Changes to a helical minibinder for a snail C-type lectin domain

A binder for this site had to fit two kinds of surface at once: a helix face rich in small side chains, and neighboring loops that mix oily, polar and charged groups. The target was a C-type lectin domain-containing protein from Caenogastropoda, and the starting design was a 70-residue minibinder that met it with two helices.

Target sequence: MEHVSYLCVFALLFVAANGQQCRDGWTYDAVRGSCYAIPTGAEGNWAEAMGYCSAMSSELAVIESKGEQDFLVNLINKTKASLVHDKDFWIGAVDILEEGVFIWANRLTQVETYFWGQGQPDNAHGRQGCLRMESELGWAWGDGACSSTEYFICEQEAEGR

Starting binder sequence: NEARREFLRRFRELWDQFEEAARQLRAVRRRRRRHGDGRDDREEEERLLQRLQDLARARDALPREYNRQQ

This is the structural model for those sequences.
């Protein structure tokens, strides 16, 4: 006489159907199964931004498709009114291992698809560069000096997906 | 708040070590291009790549410790 109780099955289905996808204050992207946050009270250089995201069990955003890029552009535009300064947004890529070849720093994987703005990359910084979504480029990508203080986007996997 | 500052301090230390190892890796790669293959330089590059991976793993482990305190 061996069977799964119908009450246990209903309980599991009920919990799954009512679970939150993201923490409070994070934005859900169902297509990628990700949660994003733009902390409105924090700015930093690239390494500080990476650390802030890490402290929230997340990483600087990793953008691997046009759909993801477009989603984040929309998120930035919805968030701008809450931001005091006009700054760019750090994402998770840096060319620290080989100049001009960007990696997603938390994943140690090479960036394969770029969303460069007009005239980018320009290497104006002269040393290692970090990627950001730039106001003057319609939130397309530019390479900047990693020491610049900017806003940033954090990403983590959505819960239960 | 004090735990968050300590976390960020430890994170920064690991990142600084990662940056230094990356700088050394780039220097080794430039030497190899200019002077051809030296067995010592090839082995040094392999050690630096492993060190970079180890530092990245240590960095990735910090949030689990921090979250246990929350």
């Amino acid at each position: 006489m061996e069977h799964v109780s119908y009450l246990c099955v209903f309980a599991l289905l009920f919990v799954a159907a009512n679970g939150q996808q993201c923490r409070d204050g994070w934005t859900y992207d169902a297509v990628r199964g990700s949660c994003y946050a733009i902390p409105t009270g924090a700015e930093g250089n690239w390494a500080e931004a990476m650390g802030y995201c890490s402290a929230m069990s997340s990483e600087l955003a990793v953008i691997e498709s046009k759909g993801e890029q477009d989603f984040l552009v929309n998120l930035i535009n919805k968030t701008k009114a809450s931001l005091v300064h006009d700054k760019d947004f750090w994402i998770g890529a840096v060319d620290i291992l080989e100049e001009g070849v960007f990696i997603w720093a938390n994943r140690l994987t090479q960036v394969e698809t770029y969303f460069w703005g007009q005239g980018q990359p320009d290497n104006a910084h002269g040393r290692q560069g970090c990627l950001r979504m730039e106001s003057e480029l319609g939130w397309a990508w530019g390479d900047g000096a990693c020491s610049s203080t900017e806003y940033f986007i954090c990403e983590q996997e959505a819960e239960g997906r | 708040n004090e735990a968050r500052r300590e976390f960020l301090r430890r994170f920064r230390e690991l990142w600084d070590q990662f940056e230094e190892a990356a700088r050394q890796l780039r220097a080794v790669r430039r030497r190899r291009r200019r002077h051809g293959d030296g067995r010592d330089d090839r082995e040094e590059e392999e050690r630096l790549l492993q060190r970079l991976q180890d530092l990245a793993r240590a960095r990735d482990a910090l949030p689990r410790e921090y979250n246990r305190q929350q």

All structures and effects on binding were computed, not measured.

Mutant 1. The change p.Phe11Leu replaced a ring on binder helix 1 that lay against target Met50, Gly51 and Ser54. Predicted affinity decreased sharply. The model found no reliable pose, perhaps because a branched side chain covers the shallow surface around a glycine less well than a flat ring.

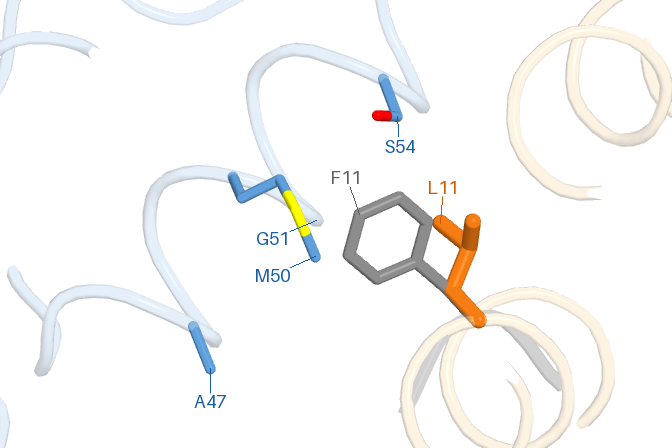
The change p.Phe11Leu, with the old side chain gray, the new one orange, and target Ala47, Met50, Gly51 and Ser54 blue. In every panel, a dashed line is a polar contact in that particular model; some don't hold up in repeat predictions, and the text doesn't count them.

Mutant 2. In p.Leu8Phe + p.Trp15Phe, both on helix 1, the leucine had touched target Gly51 and Tyr52, and the tryptophan target Trp46, Ala47, Met50 and Ile96. The calculation strongly disfavored the pair. No dependable complex emerged. A smaller ring at position 15 may have failed to bridge the target's helix and loop, though this mutant alone could not separate the changes.

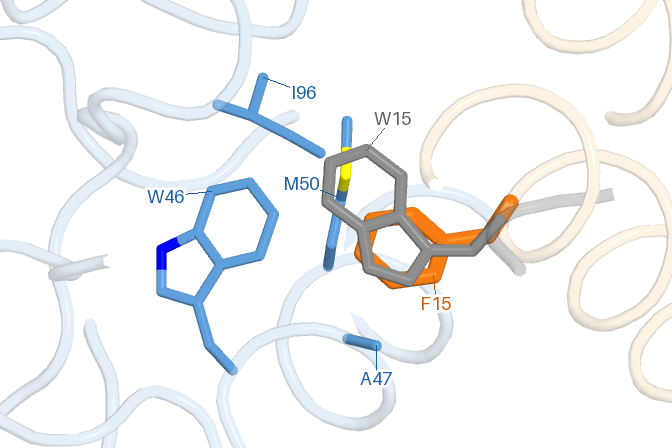
The change p.Trp15Phe beside target Trp46, Ala47, Met50 and Ile96.

Mutant 3. With p.Trp15Asp, an acid replaced the same tryptophan between target Trp46, Ala47, Met50 and Ile96. This mutant was far less likely to bind, by the model, and its placement was uncertain. Both replacements of Trp15 had removed nonpolar surface, and aspartate probably added the cost of burying a charge.

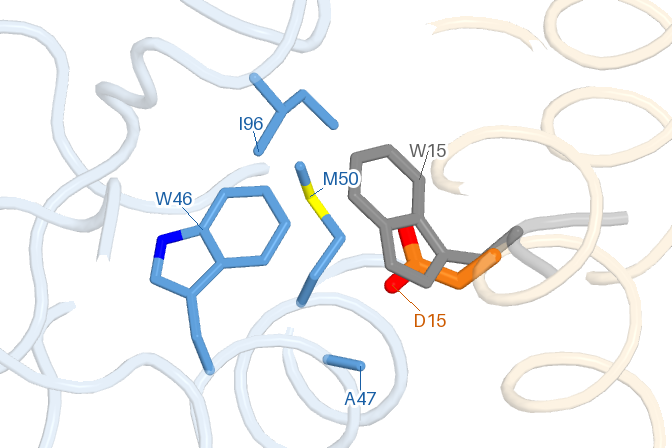
The change p.Trp15Asp beside target Trp46, Ala47, Met50 and Ile96.

Mutant 4. The change p.Leu8Phe was made alone, at the leucine resting on target Gly51 and Tyr52. Predicted affinity increased, and this became the working design. Phe8 kept both contacts and reached target Ala55, suggesting that the ring covered more of the helix face. The result also pointed to p.Trp15Phe as the likely liability in mutant 2.

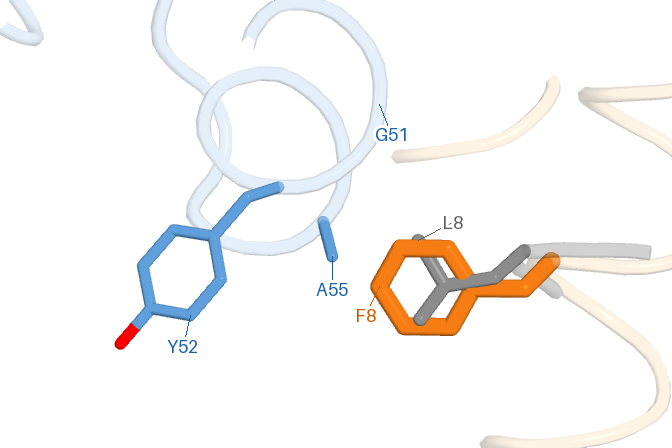
The change p.Leu8Phe with target Gly51, Tyr52 and Ala55.

Mutant 5. Two acids entered helix 1 in p.Phe18Asp + p.Arg29Glu. Binder Phe18 had rested on target Ile96 and Leu108, while Arg29 only grazed target Leu97. The pair was heavily disfavored by the calculation and gave no trustworthy pose. Trading a ring for a charge beside two oily loop residues seemed the likelier cause, but neither change was tested alone.

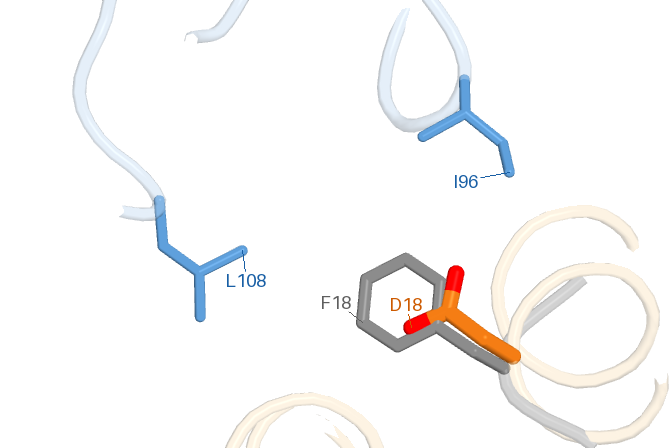
The change p.Phe18Asp, laid onto the earlier design's pose, with target Ile96 and Leu108.

Mutant 6. On helix 2, p.Gln53Leu replaced a glutamine that just brushed target Leu108. Predicted affinity was essentially unchanged, and the glutamine stayed. Leucine made the same marginal contact, so the position probably lay too far out for added hydrophobicity to matter.

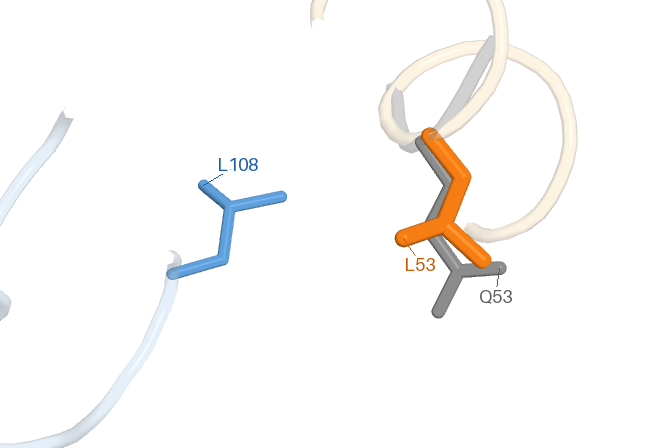
The change p.Gln53Leu near target Leu108.

Mutant 7. The change p.Ala22Leu enlarged a helix 1 residue that sat against target Ile96. A large decrease in predicted affinity followed. The binder could not be placed with confidence, plausibly because the space beside this loop held a methyl group and little more.

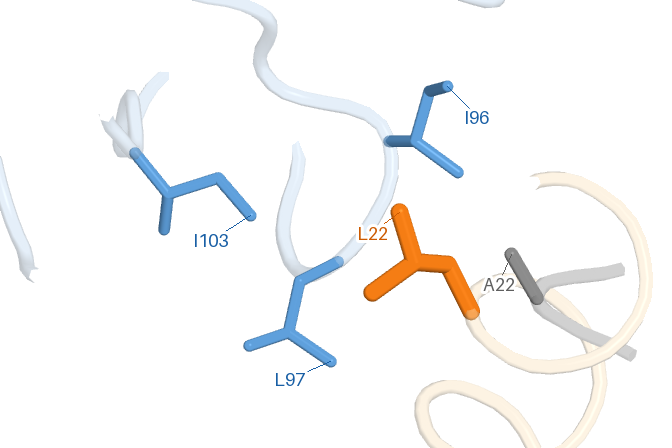
The change p.Ala22Leu with target Ile96, Leu97 and Ile103.

Mutant 8. In p.Ala22Asp + p.Arg26Met, that alanine changed along with a helix 1 arginine that hydrogen-bonded to the target Ile96 backbone and leaned on Leu97. By the model, binding became much less likely, with no credible pose. Aspartate may have crowded target Ile96, and methionine could not supply the arginine's hydrogen bond, but their shares of the loss were unresolved.

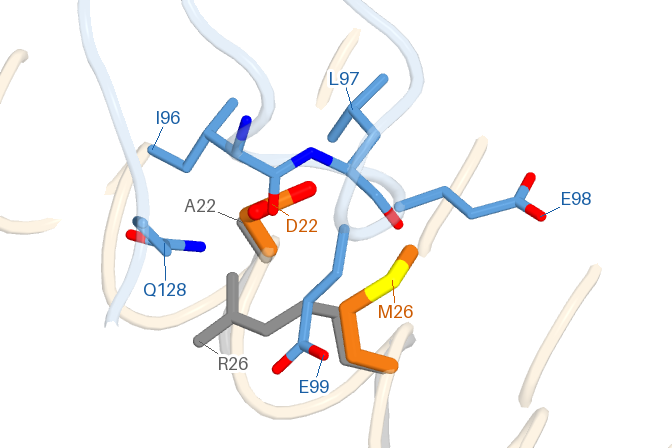
The changes p.Ala22Asp + p.Arg26Met, laid onto the earlier design's pose, with target Ile96, Leu97, Glu98, Glu99 and Gln128.

Mutant 9. The pair p.Arg26Met + p.Ala56Ile altered the arginine at target Ile96 and Leu97 and a helix 2 alanine touching target Leu108. Predicted affinity decreased steeply. Met26 lay against target Leu97 and Glu98 without the backbone hydrogen bond, and Ile56 still met Leu108. Binder Phe8 lost target Ala55, while binder Arg59 moved its hydrogen bond from the target Ala105 backbone to Asn106. Either the loss of arginine beside an acidic loop or a branched side chain at position 56 could have been responsible.

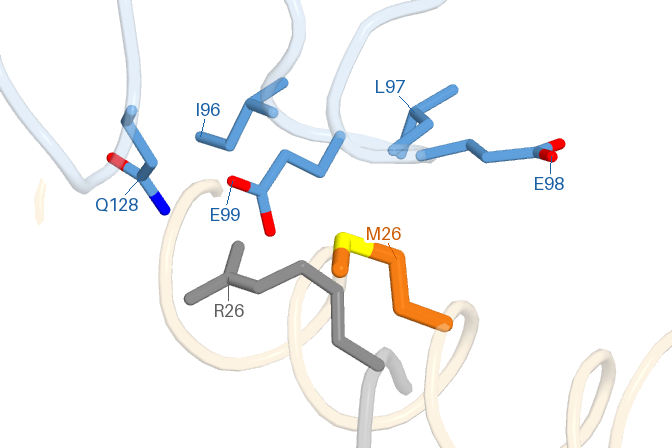
The change p.Arg26Met with target Ile96, Leu97, Glu98, Glu99 and Gln128.

Mutant 10. The change p.Tyr66Phe removed the hydroxyl from a helix 2 ring that touched target Ala55. The calculation disfavored it, and tyrosine was retained. Phe66 made no consistent target contact. The hydroxyl may have helped seat the ring in this particular design, although it had shown no hydrogen bond to the target that would explain this.

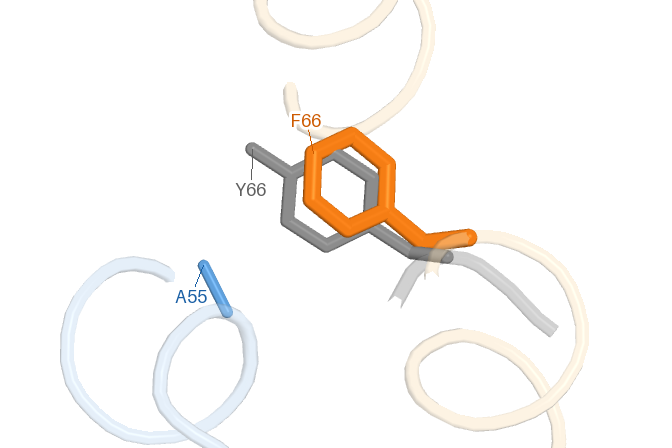
The change p.Tyr66Phe beside target Ala55.

Mutant 11. In p.Ala56His + p.Asp60His, on helix 2, the alanine had contacted target Leu108 and the aspartate had scarcely reached target Asn106. The mutant was more likely to bind, by the model, and both changes joined the working design. His56 touched target Asn106 and Leu108, and His60 rested on Asn106 and hydrogen-bonded to its backbone. Binder Arg59 again switched from target Ala105 to Asn106, and binder Trp15 lost target Ala47. Rings able to both pack and hydrogen-bond probably suited this partly polar loop, though neither histidine could be credited alone.

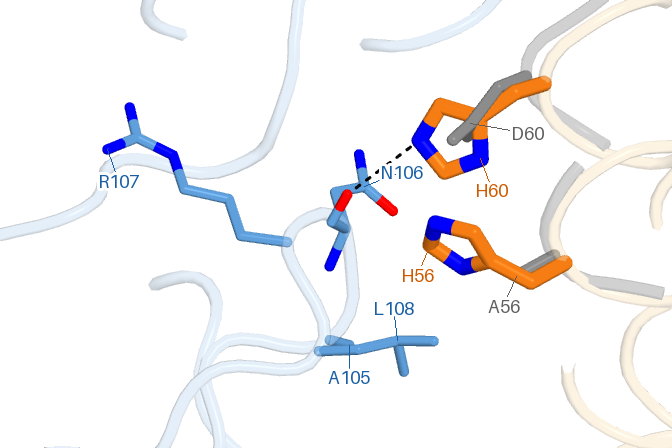
The changes p.Ala56His + p.Asp60His with target Ala105, Asn106, Arg107 and Leu108.

Mutant 12. The pair p.Arg12Tyr + p.Trp15Arg replaced a helix 1 arginine skimming target Asn45 and Ala47 and the tryptophan on target Trp46, Met50 and Ile96. Predicted affinity decreased greatly, and no convincing complex formed. As in mutants 2 and 3, losing the broad indole ring was the probable cause, but a contribution from Tyr12 could not be excluded.

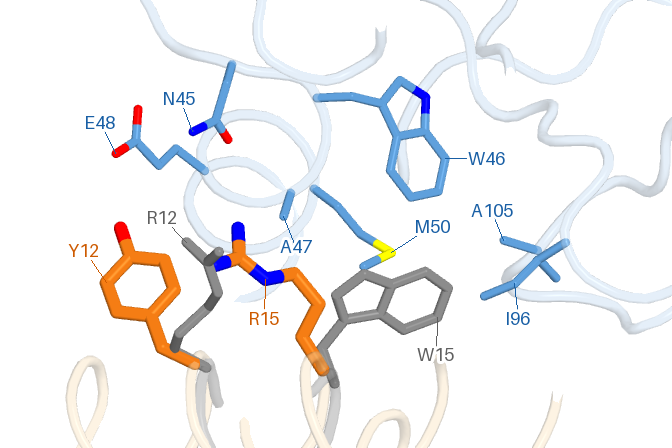
The changes p.Arg12Tyr + p.Trp15Arg, laid onto the earlier design's pose, with target residues including Asn45, Trp46, Ala47, Met50 and Ile96.

Mutant 13. In p.Arg29Asp + p.Asn67Leu, the helix 1 arginine had lightly touched target Leu97, and the helix 2 asparagine had hydrogen-bonded to target Ser57. The calculation strongly disfavored this mutant and left its pose unresolved. Leucine's side chain could not replace that bond. However, mutant 5 also carried an acid at position 29, so repulsion from target Glu98 and Glu99 was another possibility.

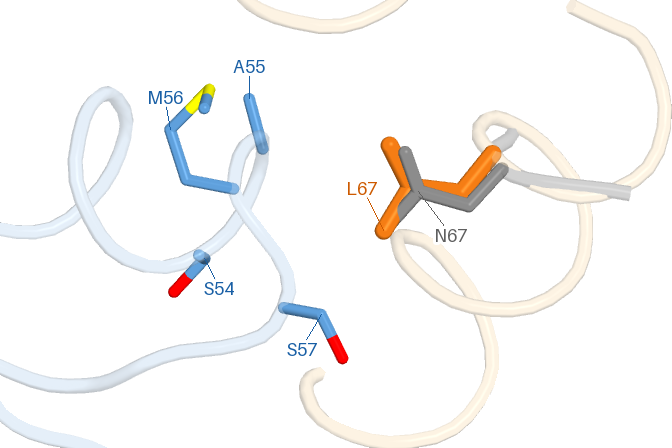
The change p.Asn67Leu with target Ser54, Ala55, Met56 and Ser57.

Mutant 14. With p.Phe11His, a different ring replaced the phenylalanine over target Met50, Gly51 and Ser54. Binding was about as likely as before, by the model, and the working design kept Phe11. His11 held Met50 and Gly51 but lost Ser54, while binder Arg12, Trp15 and Arg59 gained contacts with target Ala47, Ala105 and Met50, respectively. Set beside mutant 1, this suggested that flat shape mattered more here than oiliness.

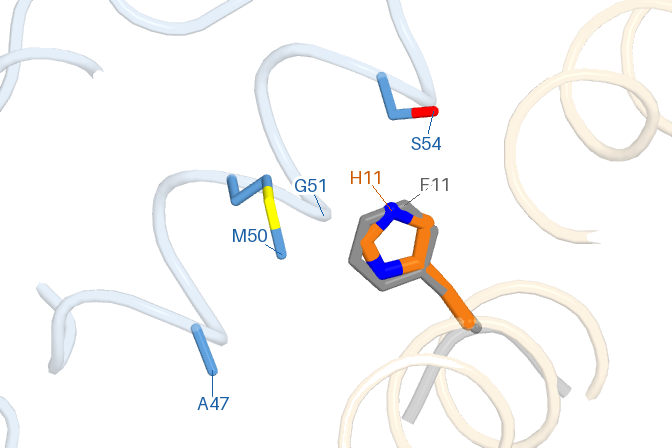
The change p.Phe11His with target Ala47, Met50, Gly51 and Ser54.

Mutant 15. The change p.Pro63Val replaced a proline within helix 2 that touched target Ser54. It was favored by the calculation and entered the working design. Val63 kept that contact. Binder His60 gained a further hydrogen bond to target Asn106, binder Asn67 gained one to the target Ser54 backbone, and binder Arg12 settled on target Ala47. Proline lacks the amide hydrogen that a helix uses, so its removal may have let the neighboring residues align better.

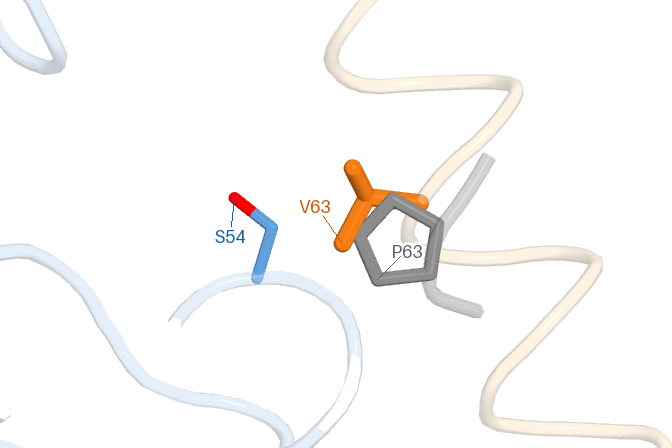
The change p.Pro63Val beside target Ser54.

Mutant 16. The change p.Tyr66Phe was repeated in the updated working design, where the tyrosine still touched target Ala55. Predicted affinity held roughly level, and the change was not kept. This time Phe66 stayed on Ala55. The intervening changes may have steadied helix 2 enough to make the hydroxyl dispensable.

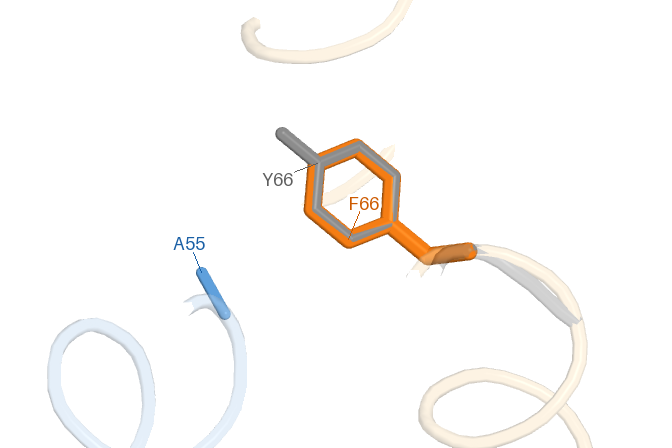
The change p.Tyr66Phe with target Ala55.

The best design overall carried p.Leu8Phe + p.Ala56His + p.Asp60His + p.Pro63Val. Its predicted affinity was far above that of the start, and its interface was modelled with confidence.

Final binder sequence: NEARREFFRRFRELWDQFEEAARQLRAVRRRRRRHGDGRDDREEEERLLQRLQDLHRARHALVREYNRQQ

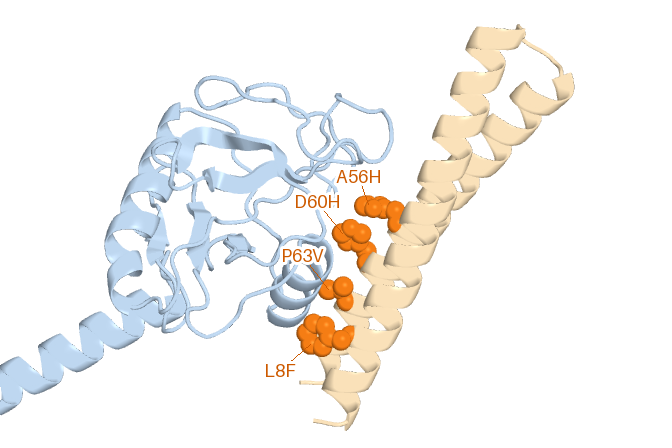
The final complex, with the target pale blue, the binder pale orange and side chains that differ from the start as orange spheres.

Against the target helix from Met50 to Ala55, the predictions favored flat rings: phenylalanine at binder position 8 and phenylalanine or histidine at 11, alongside the untested Phe7. Binder Trp15 bridged that helix and target Ile96, which was also met by binder Phe18, Glu19, a small Ala22 and a hydrogen-bonding Arg26. On helix 2, the calculation favored the His56 and His60 pair beside Arg59 at the target Asn106 loop, and valine over proline at 63. Binder Asn67 supplied hydrogen bonds to target Ser54 and Ser57, and tyrosine was the safer ring at 66.

The predictions argued against leucine at binder position 11, added bulk at 22 and replacement of Trp15. On the less certain evidence of paired changes, they also disfavored acids at 18 or 29, isoleucine at 56, and nonpolar substitutes for Arg26 or Asn67.